Mutating an antibody Fv against a Corynebacterium DUF2283 protein

The antibody covered a surface of strands and flanking loops on a DUF2283 domain-containing protein from Corynebacterium, where tyrosines and aliphatic side chains lay among acidic residues. All structures and binding effects described here were computed, and none was measured.

Target sequence: MNYRDERKSLRFTFDPEADASYLYLTNEGTAASQTVIDTDHGMVILDHDKHGRILGIEILGATAMLPEEWGLTQQ

Starting antibody, numbered sequentially along each chain: VH: EVQLVESGGGLVQPGGSLRLSCAASGFTFSEDEMSWVRQAPGKGPEWVANISSDGSTIHYVDSVKGRFTISRDNAKNSLYLQMNSLRAEDTAVYYCARLWGRRTARYYWGQGTLVTVSS VL: DIQMTQSPSSLSASVGDRVTVTCRASEFINVLLNWYQQKPGKAPKVLIYASSFRRSGVPSRFSGSGSGTDFTLTISSLQPEDFATYYCQQFYSIPLTFGQGTKLEIK

The predicted pose of the binder on its target:
Amino acid sequence: MNYRDERKSLRFTFDPEADASYLYLTNEGTAASQTVIDTDHGMVILDHDKHGRILGIEILGATAMLPEEWGLTQQ
Amino acid sequence: EVQLVESGGGLVQPGGSLRLSCAASGFTFSEDEMSWVRQAPGKGPEWVANISSDGSTIHYVDSVKGRFTISRDNAKNSLYLQMNSLRAEDTAVYYCARLWGRRTARYYWGQGTLVTVSS
Amino acid sequence: DIQMTQSPSSLSASVGDRVTVTCRASEFINVLLNWYQQKPGKAPKVLIYASSFRRSGVPSRFSGSGSGTDFTLTISSLQPEDFATYYCQQFYSIPLTFGQGTKLEIK
Repeated sequence: MNYRDERKSLRFTFDPEADASYLYLTNEGTAASQTVIDTDHGMVILDHDKHGRILGIEILGATAMLPEEWGLTQQ
Repeated sequence: EVQLVESGGGLVQPGGSLRLSCAASGFTFSEDEMSWVRQAPGKGPEWVANISSDGSTIHYVDSVKGRFTISRDNAKNSLYLQMNSLRAEDTAVYYCARLWGRRTARYYWGQGTLVTVSS
Repeated sequence: DIQMTQSPSSLSASVGDRVTVTCRASEFINVLLNWYQQKPGKAPKVLIYASSFRRSGVPSRFSGSGSGTDFTLTISSLQPEDFATYYCQQFYSIPLTFGQGTKLEIK
């Protein structure tokens, strides 16, 4: 079976006061549960719908957790 | 600078109606979910209603279902709450709140508008 | 619905004191709890996100901790401007719910 290599554009937002970012995997659906992943540099929260699909990804400690070339600066 | 300015509060008798408005500026209003949150005197805040960025998904707290209608006009950067069949327990300061992400944990709050329901 | 219970309901303390406010959830909420400060006539402002993440501009004397059902907000050296009411709020499940508040008065 073929590997599919497709480019997708996703909405990304950043709150510099909270040092938090949110990546929207879809604009639809209601979050029903979360998975919390702690790291030494921040936290990742996966938002799931009622079927377990990931709707979005929140990153706390975004300036430390995301690559420097993203140019994020907290306030 | 993000600004949210509520208006339309006042004194109304039980069974009456009011329409609250919220004027938003300093962000791209059409991309964000918005909420109404209320706070009764001496109590903690209570989430009332939420509306998605394009207005297609709406949720209410059970106590206001069928009586309140949340709406938005993205061309005017405005959020609304039509409140019908008002009850004494609806007395509160009503805040317009900007939501960030899919959770309401990141409220940017307006100054609030007081609604008093009293005979 | 998840009930959030704060204690104490009020307290008085002196400038320089260490103050601790607690919040208990009626169900497991992981770390998905915020702390707000509210001054009279103003809207609440978030201080601490997800139990322990302090927002920018919030003084380092504010800290939060806890997971599961028991959470604390600590002010390590109380200042006059910290006179306010403090609320916890869970964002684990809808409806999002707040505690009843803790009123902090400066002696």

The starting antibody served as the current lead for heavy-chain R106W+Y108D with light-chain A50W. R106 had formed a salt bridge with target E58, Y108 had hydrogen-bonded to target D15, and A50 had grazed target M43 and L60. The predicted hold on the target was far looser. No reliable pose emerged, so lost polar bonds and crowding were only possible causes.

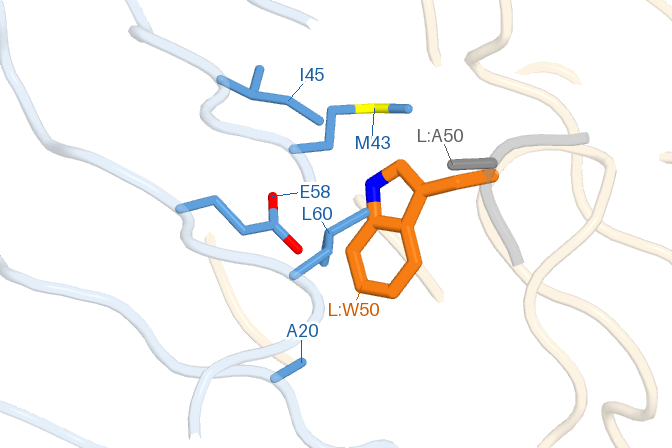
Light-chain A50W is shown near target M43 and L60, with the old side chain gray, the new one orange and target residues blue. Each close-up shows one of several predicted models, with close polar atoms joined by dashes; a bond that most other predictions lack is treated as absent in the text.

The next variant combined heavy-chain W100L+R102Y with light-chain Y92N. W100 had rested against target D15, A20, S21, Y22 and E58. R102 had lain against target Y22, Y24 and L55 while bonding to the backbone of T26, E28 and G29. Y92 had brushed target Q34. Predicted affinity stayed about as it was. Y102 preserved most of the arginine's contacts, while L100 kept only target D15, suggesting that the tryptophan's broad packing was dispensable.

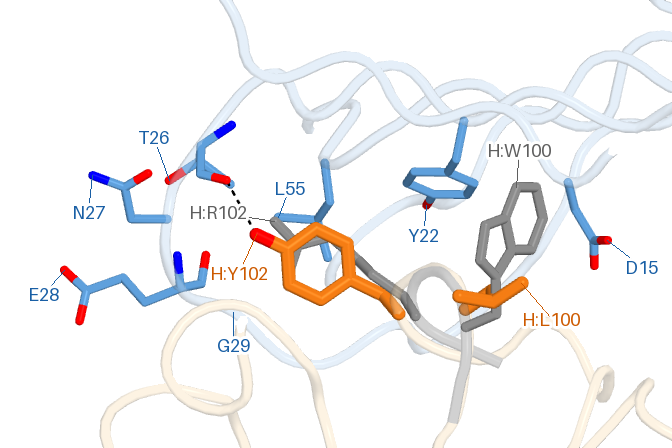
Heavy-chain W100L+R102Y is shown with target D15, Y22, T26 and L55.

Heavy-chain E31Y+W100Y+Y108A with light-chain Y92N altered, among other residues, the glutamate paired with target R11. The model suggested that affinity remained roughly where it was. That salt bridge disappeared, but Y100 hydrogen-bonded to target T13 and A20, and heavy-chain Y107 took over the bond from Y108 to target D15, perhaps compensating.

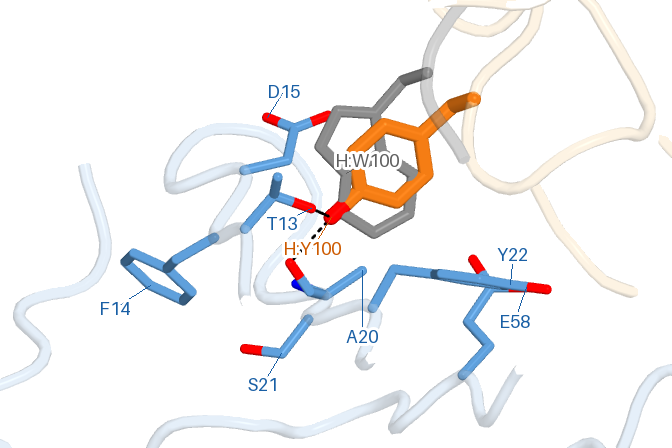
Heavy-chain W100Y is shown with target T13, D15, A20 and Y22.

Heavy-chain E31Q+R102I+R103N came with light-chain S56Y. R103 had lacked a steady partner, and S56 had bonded to the backbone of target E17 and Q75. The set left the modelled interaction essentially alone. I102 retained the packing without the loop hydrogen bonds, a loss possibly offset by N103 reaching target A31. Y56 kept the backbone bond to target E17.

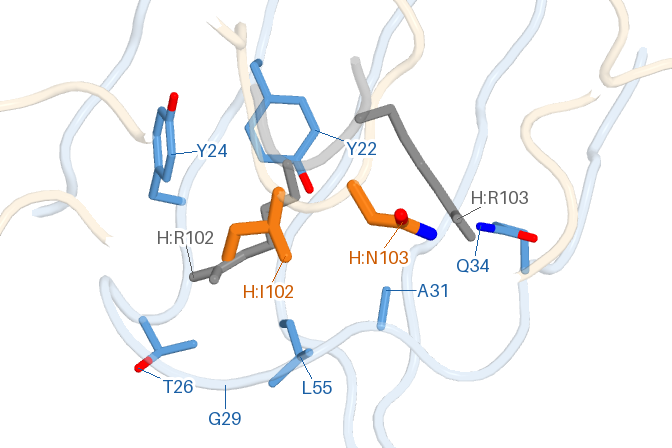
Heavy-chain R102I+R103N is shown with target Y22, Y24, A31 and L55.

Heavy-chain W100N+R103W was joined by light-chain N30I, where the asparagine had touched target V36. Computed affinity showed no real departure from the current lead. I30 kept that contact, W103 met target A31, and N100 touched only target D15, again implying that the large ring there was not essential.

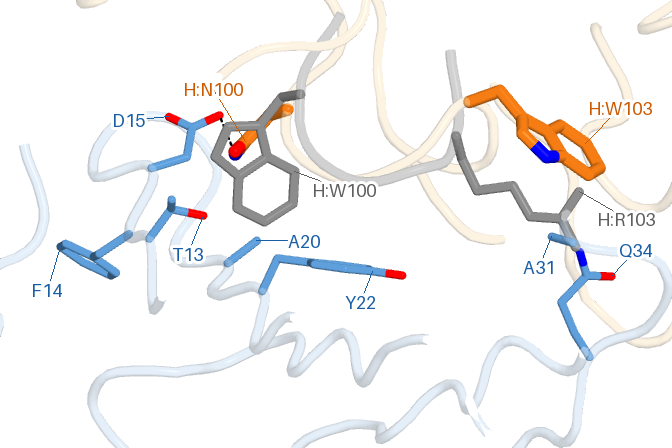
Heavy-chain W100N+R103W is shown with target D15, Y22 and A31.

In light-chain N30Q+F53G+R55K+Y92F, the original F53 had covered target G42, M43 and L60, and R55 had formed salt bridges with target D15 and E17. For predicted binding, the combination was detrimental. G53 left the hydrophobic patch uncovered, and K55 touched target E17 without either bridge. The D15 bridge had also vanished in neutral variants, making the other losses likelier causes.

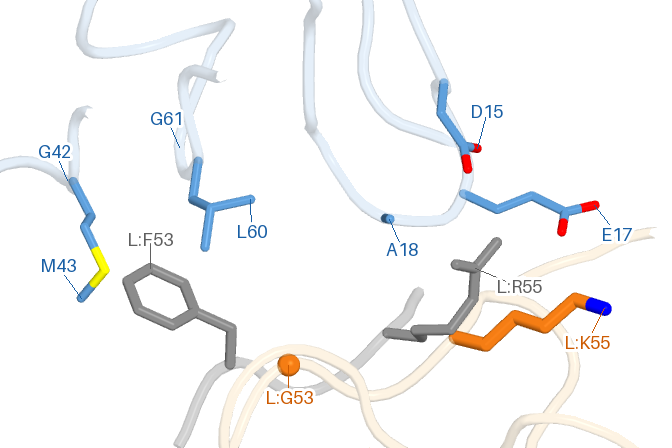
Light-chain F53G+R55K is shown with target D15, E17, M43 and L60.

Heavy-chain E31S+W100G shrank the side chains facing target R11 and Y22, while the accompanying light-chain F91Y changed a ring that had skimmed target Q34. The expected hold was neither appreciably tighter nor looser. S31 made only glancing contact, and G100 and Y91 had no lasting partners. The contacts did not explain why so much could be shed.

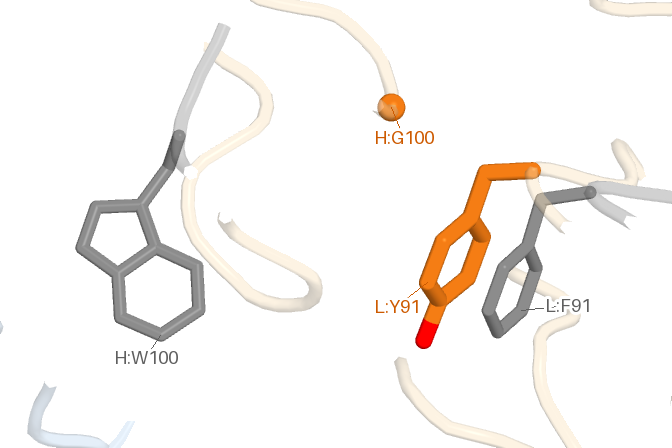
Heavy-chain W100G and light-chain F91Y are shown with the old binder laid onto the new pose and no target residue close enough to draw.

Heavy-chain S53A+W100L+R102Y with light-chain Y92D revisited the two residues packed around target Y22 and the tyrosine near target Q34. Heavy-chain S53 had made no stable contact. This variant improved predicted affinity and became the current lead. Y102 lay against target Y22, Y24 and L55 and hydrogen-bonded to Y22, T26 and E28. Heavy-chain R103 and T104 gained bonds to target A31 and E58, respectively, suggesting a better-seated loop. Because W100L+R102Y had been neutral alongside Y92N, S53A or the aspartate probably contributed, though neither gained a contact.

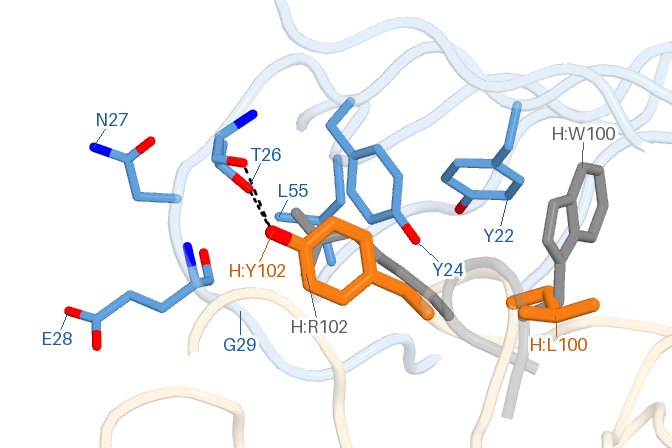
Heavy-chain W100L+R102Y is shown with target Y22, Y24, T26 and E28.

On that background came heavy-chain D32Y+R103L+Y108W. D32 had paired with target R11, R103 had contacted target A31 and Q34, and Y108 by then had no steady partner. The model put affinity lower than before. L103 kept both neighbours, but heavy-chain positions 31 and 32 lost their salt bridges to target R11, plausibly leaving that charge poorly matched.

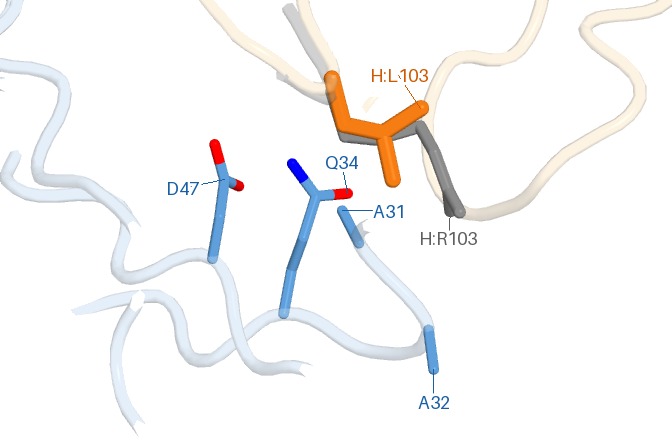
Heavy-chain R103L is shown with target A31, Q34 and D47.

Heavy-chain R103L+A105I+Y107H put the same leucine in different company. A105 had grazed target E58, and Y107 had made no consistent contact. The set strengthened the modelled interaction and was carried forward as the current lead. H107 hydrogen-bonded to target E17, L103 rested on target A31, and I105 had no regular partner. Heavy-chain E33 took over the salt bridge to target R11 from E31 and D32, and also bonded to target Y24. These polar contacts may have supplied the gain, though no mutation was isolated.

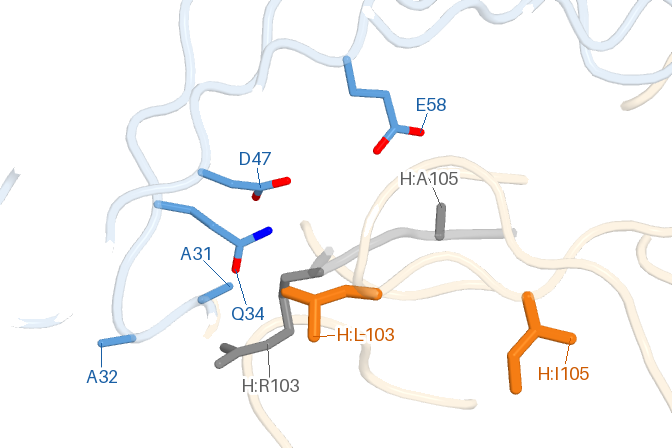
Heavy-chain R103L+A105I is shown with target A31, Q34 and E58.

Heavy-chain T104R+R106Y was then combined with light-chain L32R. T104 had bonded to target E58, R106 had by now paired with target D15, and L32 had nestled against target Q34, V36 and I45. Computed affinity declined steeply from the current lead. No dependable pose was found, though a charge facing valine and isoleucine would probably be costly.

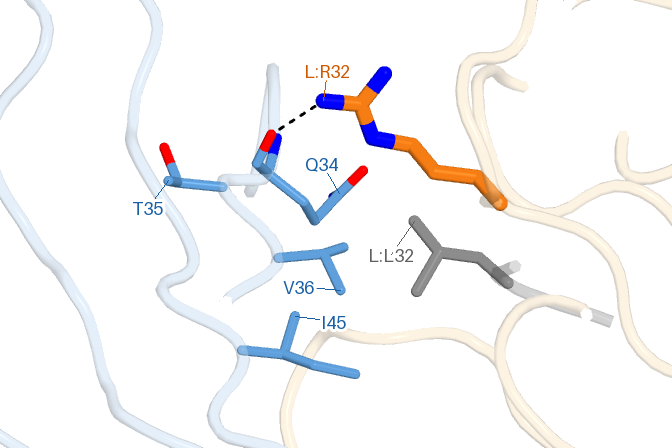
Light-chain L32R is shown with target Q34, V36 and I45.

Heavy-chain T57R+R106Q with light-chain N30S replaced a threonine at the edge of target E28, G29 and T30, along with partners of target D15 and V36. For predicted binding, this was strongly detrimental. R57 gained bonds to the backbone of target N27 and G29, but S30 nearly lost contact and Q106 could not form the salt bridge. Losing that charge pair may have outweighed the additions.

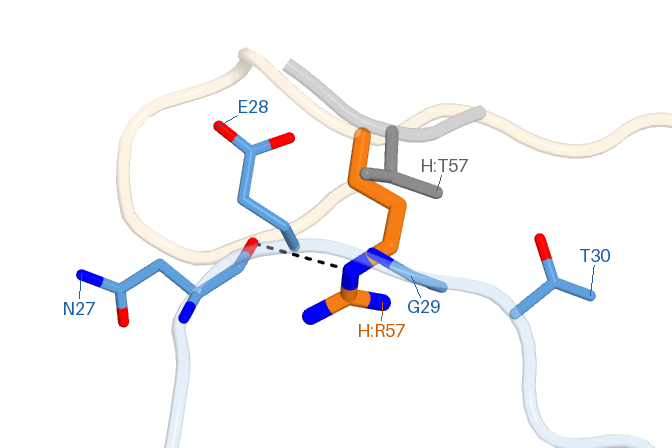
Heavy-chain T57R is shown with target N27, E28, G29 and T30.

Heavy-chain T57D+H107S with light-chain L32W changed the same threonine, the histidine bonded to target E17 and the leucine on target V36. The expected hold was much looser. Without a trustworthy pose, crowding by the tryptophan and loss of the histidine's bond remained conjectures.

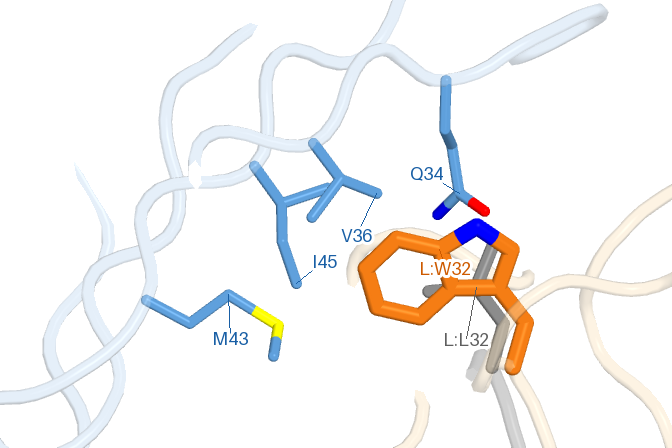
Light-chain L32W is shown with target Q34, V36, M43 and I45.

Heavy-chain L100W restored the tryptophan alongside light-chain F53Y+R55N+F91G. In the current lead, L100 had touched target A20, S21, Y22 and E58, F53 had covered its hydrophobic patch, R55 had paired with target E17, and F91 had met target I45. Predicted affinity weakened greatly. W100 made broad contacts, including a bond to target E58, but heavy-chain T104 lost its own bond there. The light chain gave up the E17 salt bridge and its packing on target G42 and I45, which probably cost more than the tryptophan returned.

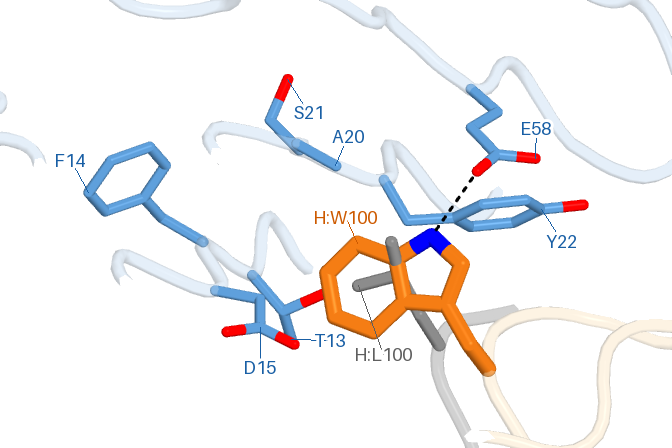
Heavy-chain L100W is shown with target T13, D15, Y22 and E58.

Heavy-chain L103V with light-chain L32F+D92Y replaced the leucines on target A31 and V36 and an aspartate barely reaching target Q34. The model placed affinity far lower than before. V103 left target A31, F32 lost target V36, and heavy-chain E33 released target R11 and Y24. Side-chain shape apparently mattered as well as hydrophobicity.

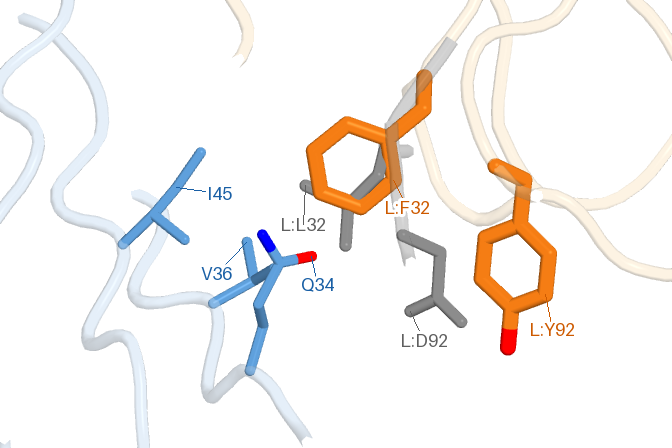
Light-chain L32F+D92Y is shown with target Q34, V36 and I45.

Light-chain L32I+Y49I+F91M changed two residues packed against target I45 and the framework tyrosine resting on target A18. It sharply weakened the modelled interaction. I32 kept the leucine's partners, but I49 and M91 made only faint contact, the pose shifted, and heavy-chain E33 again lost target R11 and Y24. The two rings may have helped orient the whole antibody.

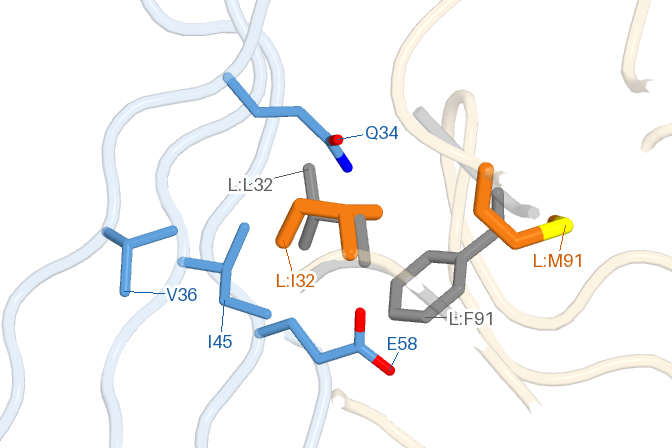
Light-chain L32I+F91M is shown with target Q34, V36, I45 and E58.

The best design overall carried heavy-chain S53A+W100L+R102Y+R103L+A105I+Y107H and light-chain Y92D. It was predicted to bind far better than the start, with moderate confidence in its interface.

Final antibody: VH: EVQLVESGGGLVQPGGSLRLSCAASGFTFSEDEMSWVRQAPGKGPEWVANISADGSTIHYVDSVKGRFTISRDNAKNSLYLQMNSLRAEDTAVYYCARLLGYLTIRHYWGQGTLVTVSS VL: DIQMTQSPSSLSASVGDRVTVTCRASEFINVLLNWYQQKPGKAPKVLIYASSFRRSGVPSRFSGSGSGTDFTLTISSLQPEDFATYYCQQFDSIPLTFGQGTKLEIK

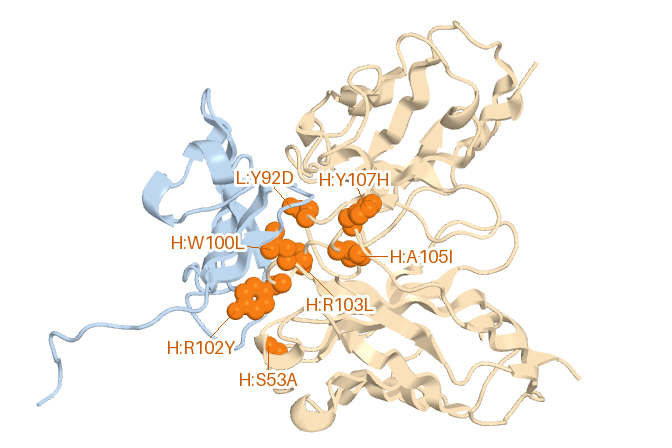
The final complex is shown with the target pale blue, the binder pale orange and side chains that differ from the start as orange spheres.

In the heavy chain, the predictions favored a tyrosine at 102 that packed on target Y22, Y24 and L55 while bonding to the adjoining loop, with leucines sufficing at 100 and 103. Around these they favored polar partners for the target's charges: heavy-chain E33 for R11, T104 for E58, R106 for D15 and H107 for E17. In the light chain, they favored R55 beside target E17, L32 against target V36 and I45, and aromatic rings at 49, 53 and 91.

The predictions argued against replacing heavy-chain R106 or light-chain L32, since every variant that did so fell far behind, although always with other mutations present. They also disfavored stripping the light chain's contacting rings, or adding bulk at the expense of established charge pairs.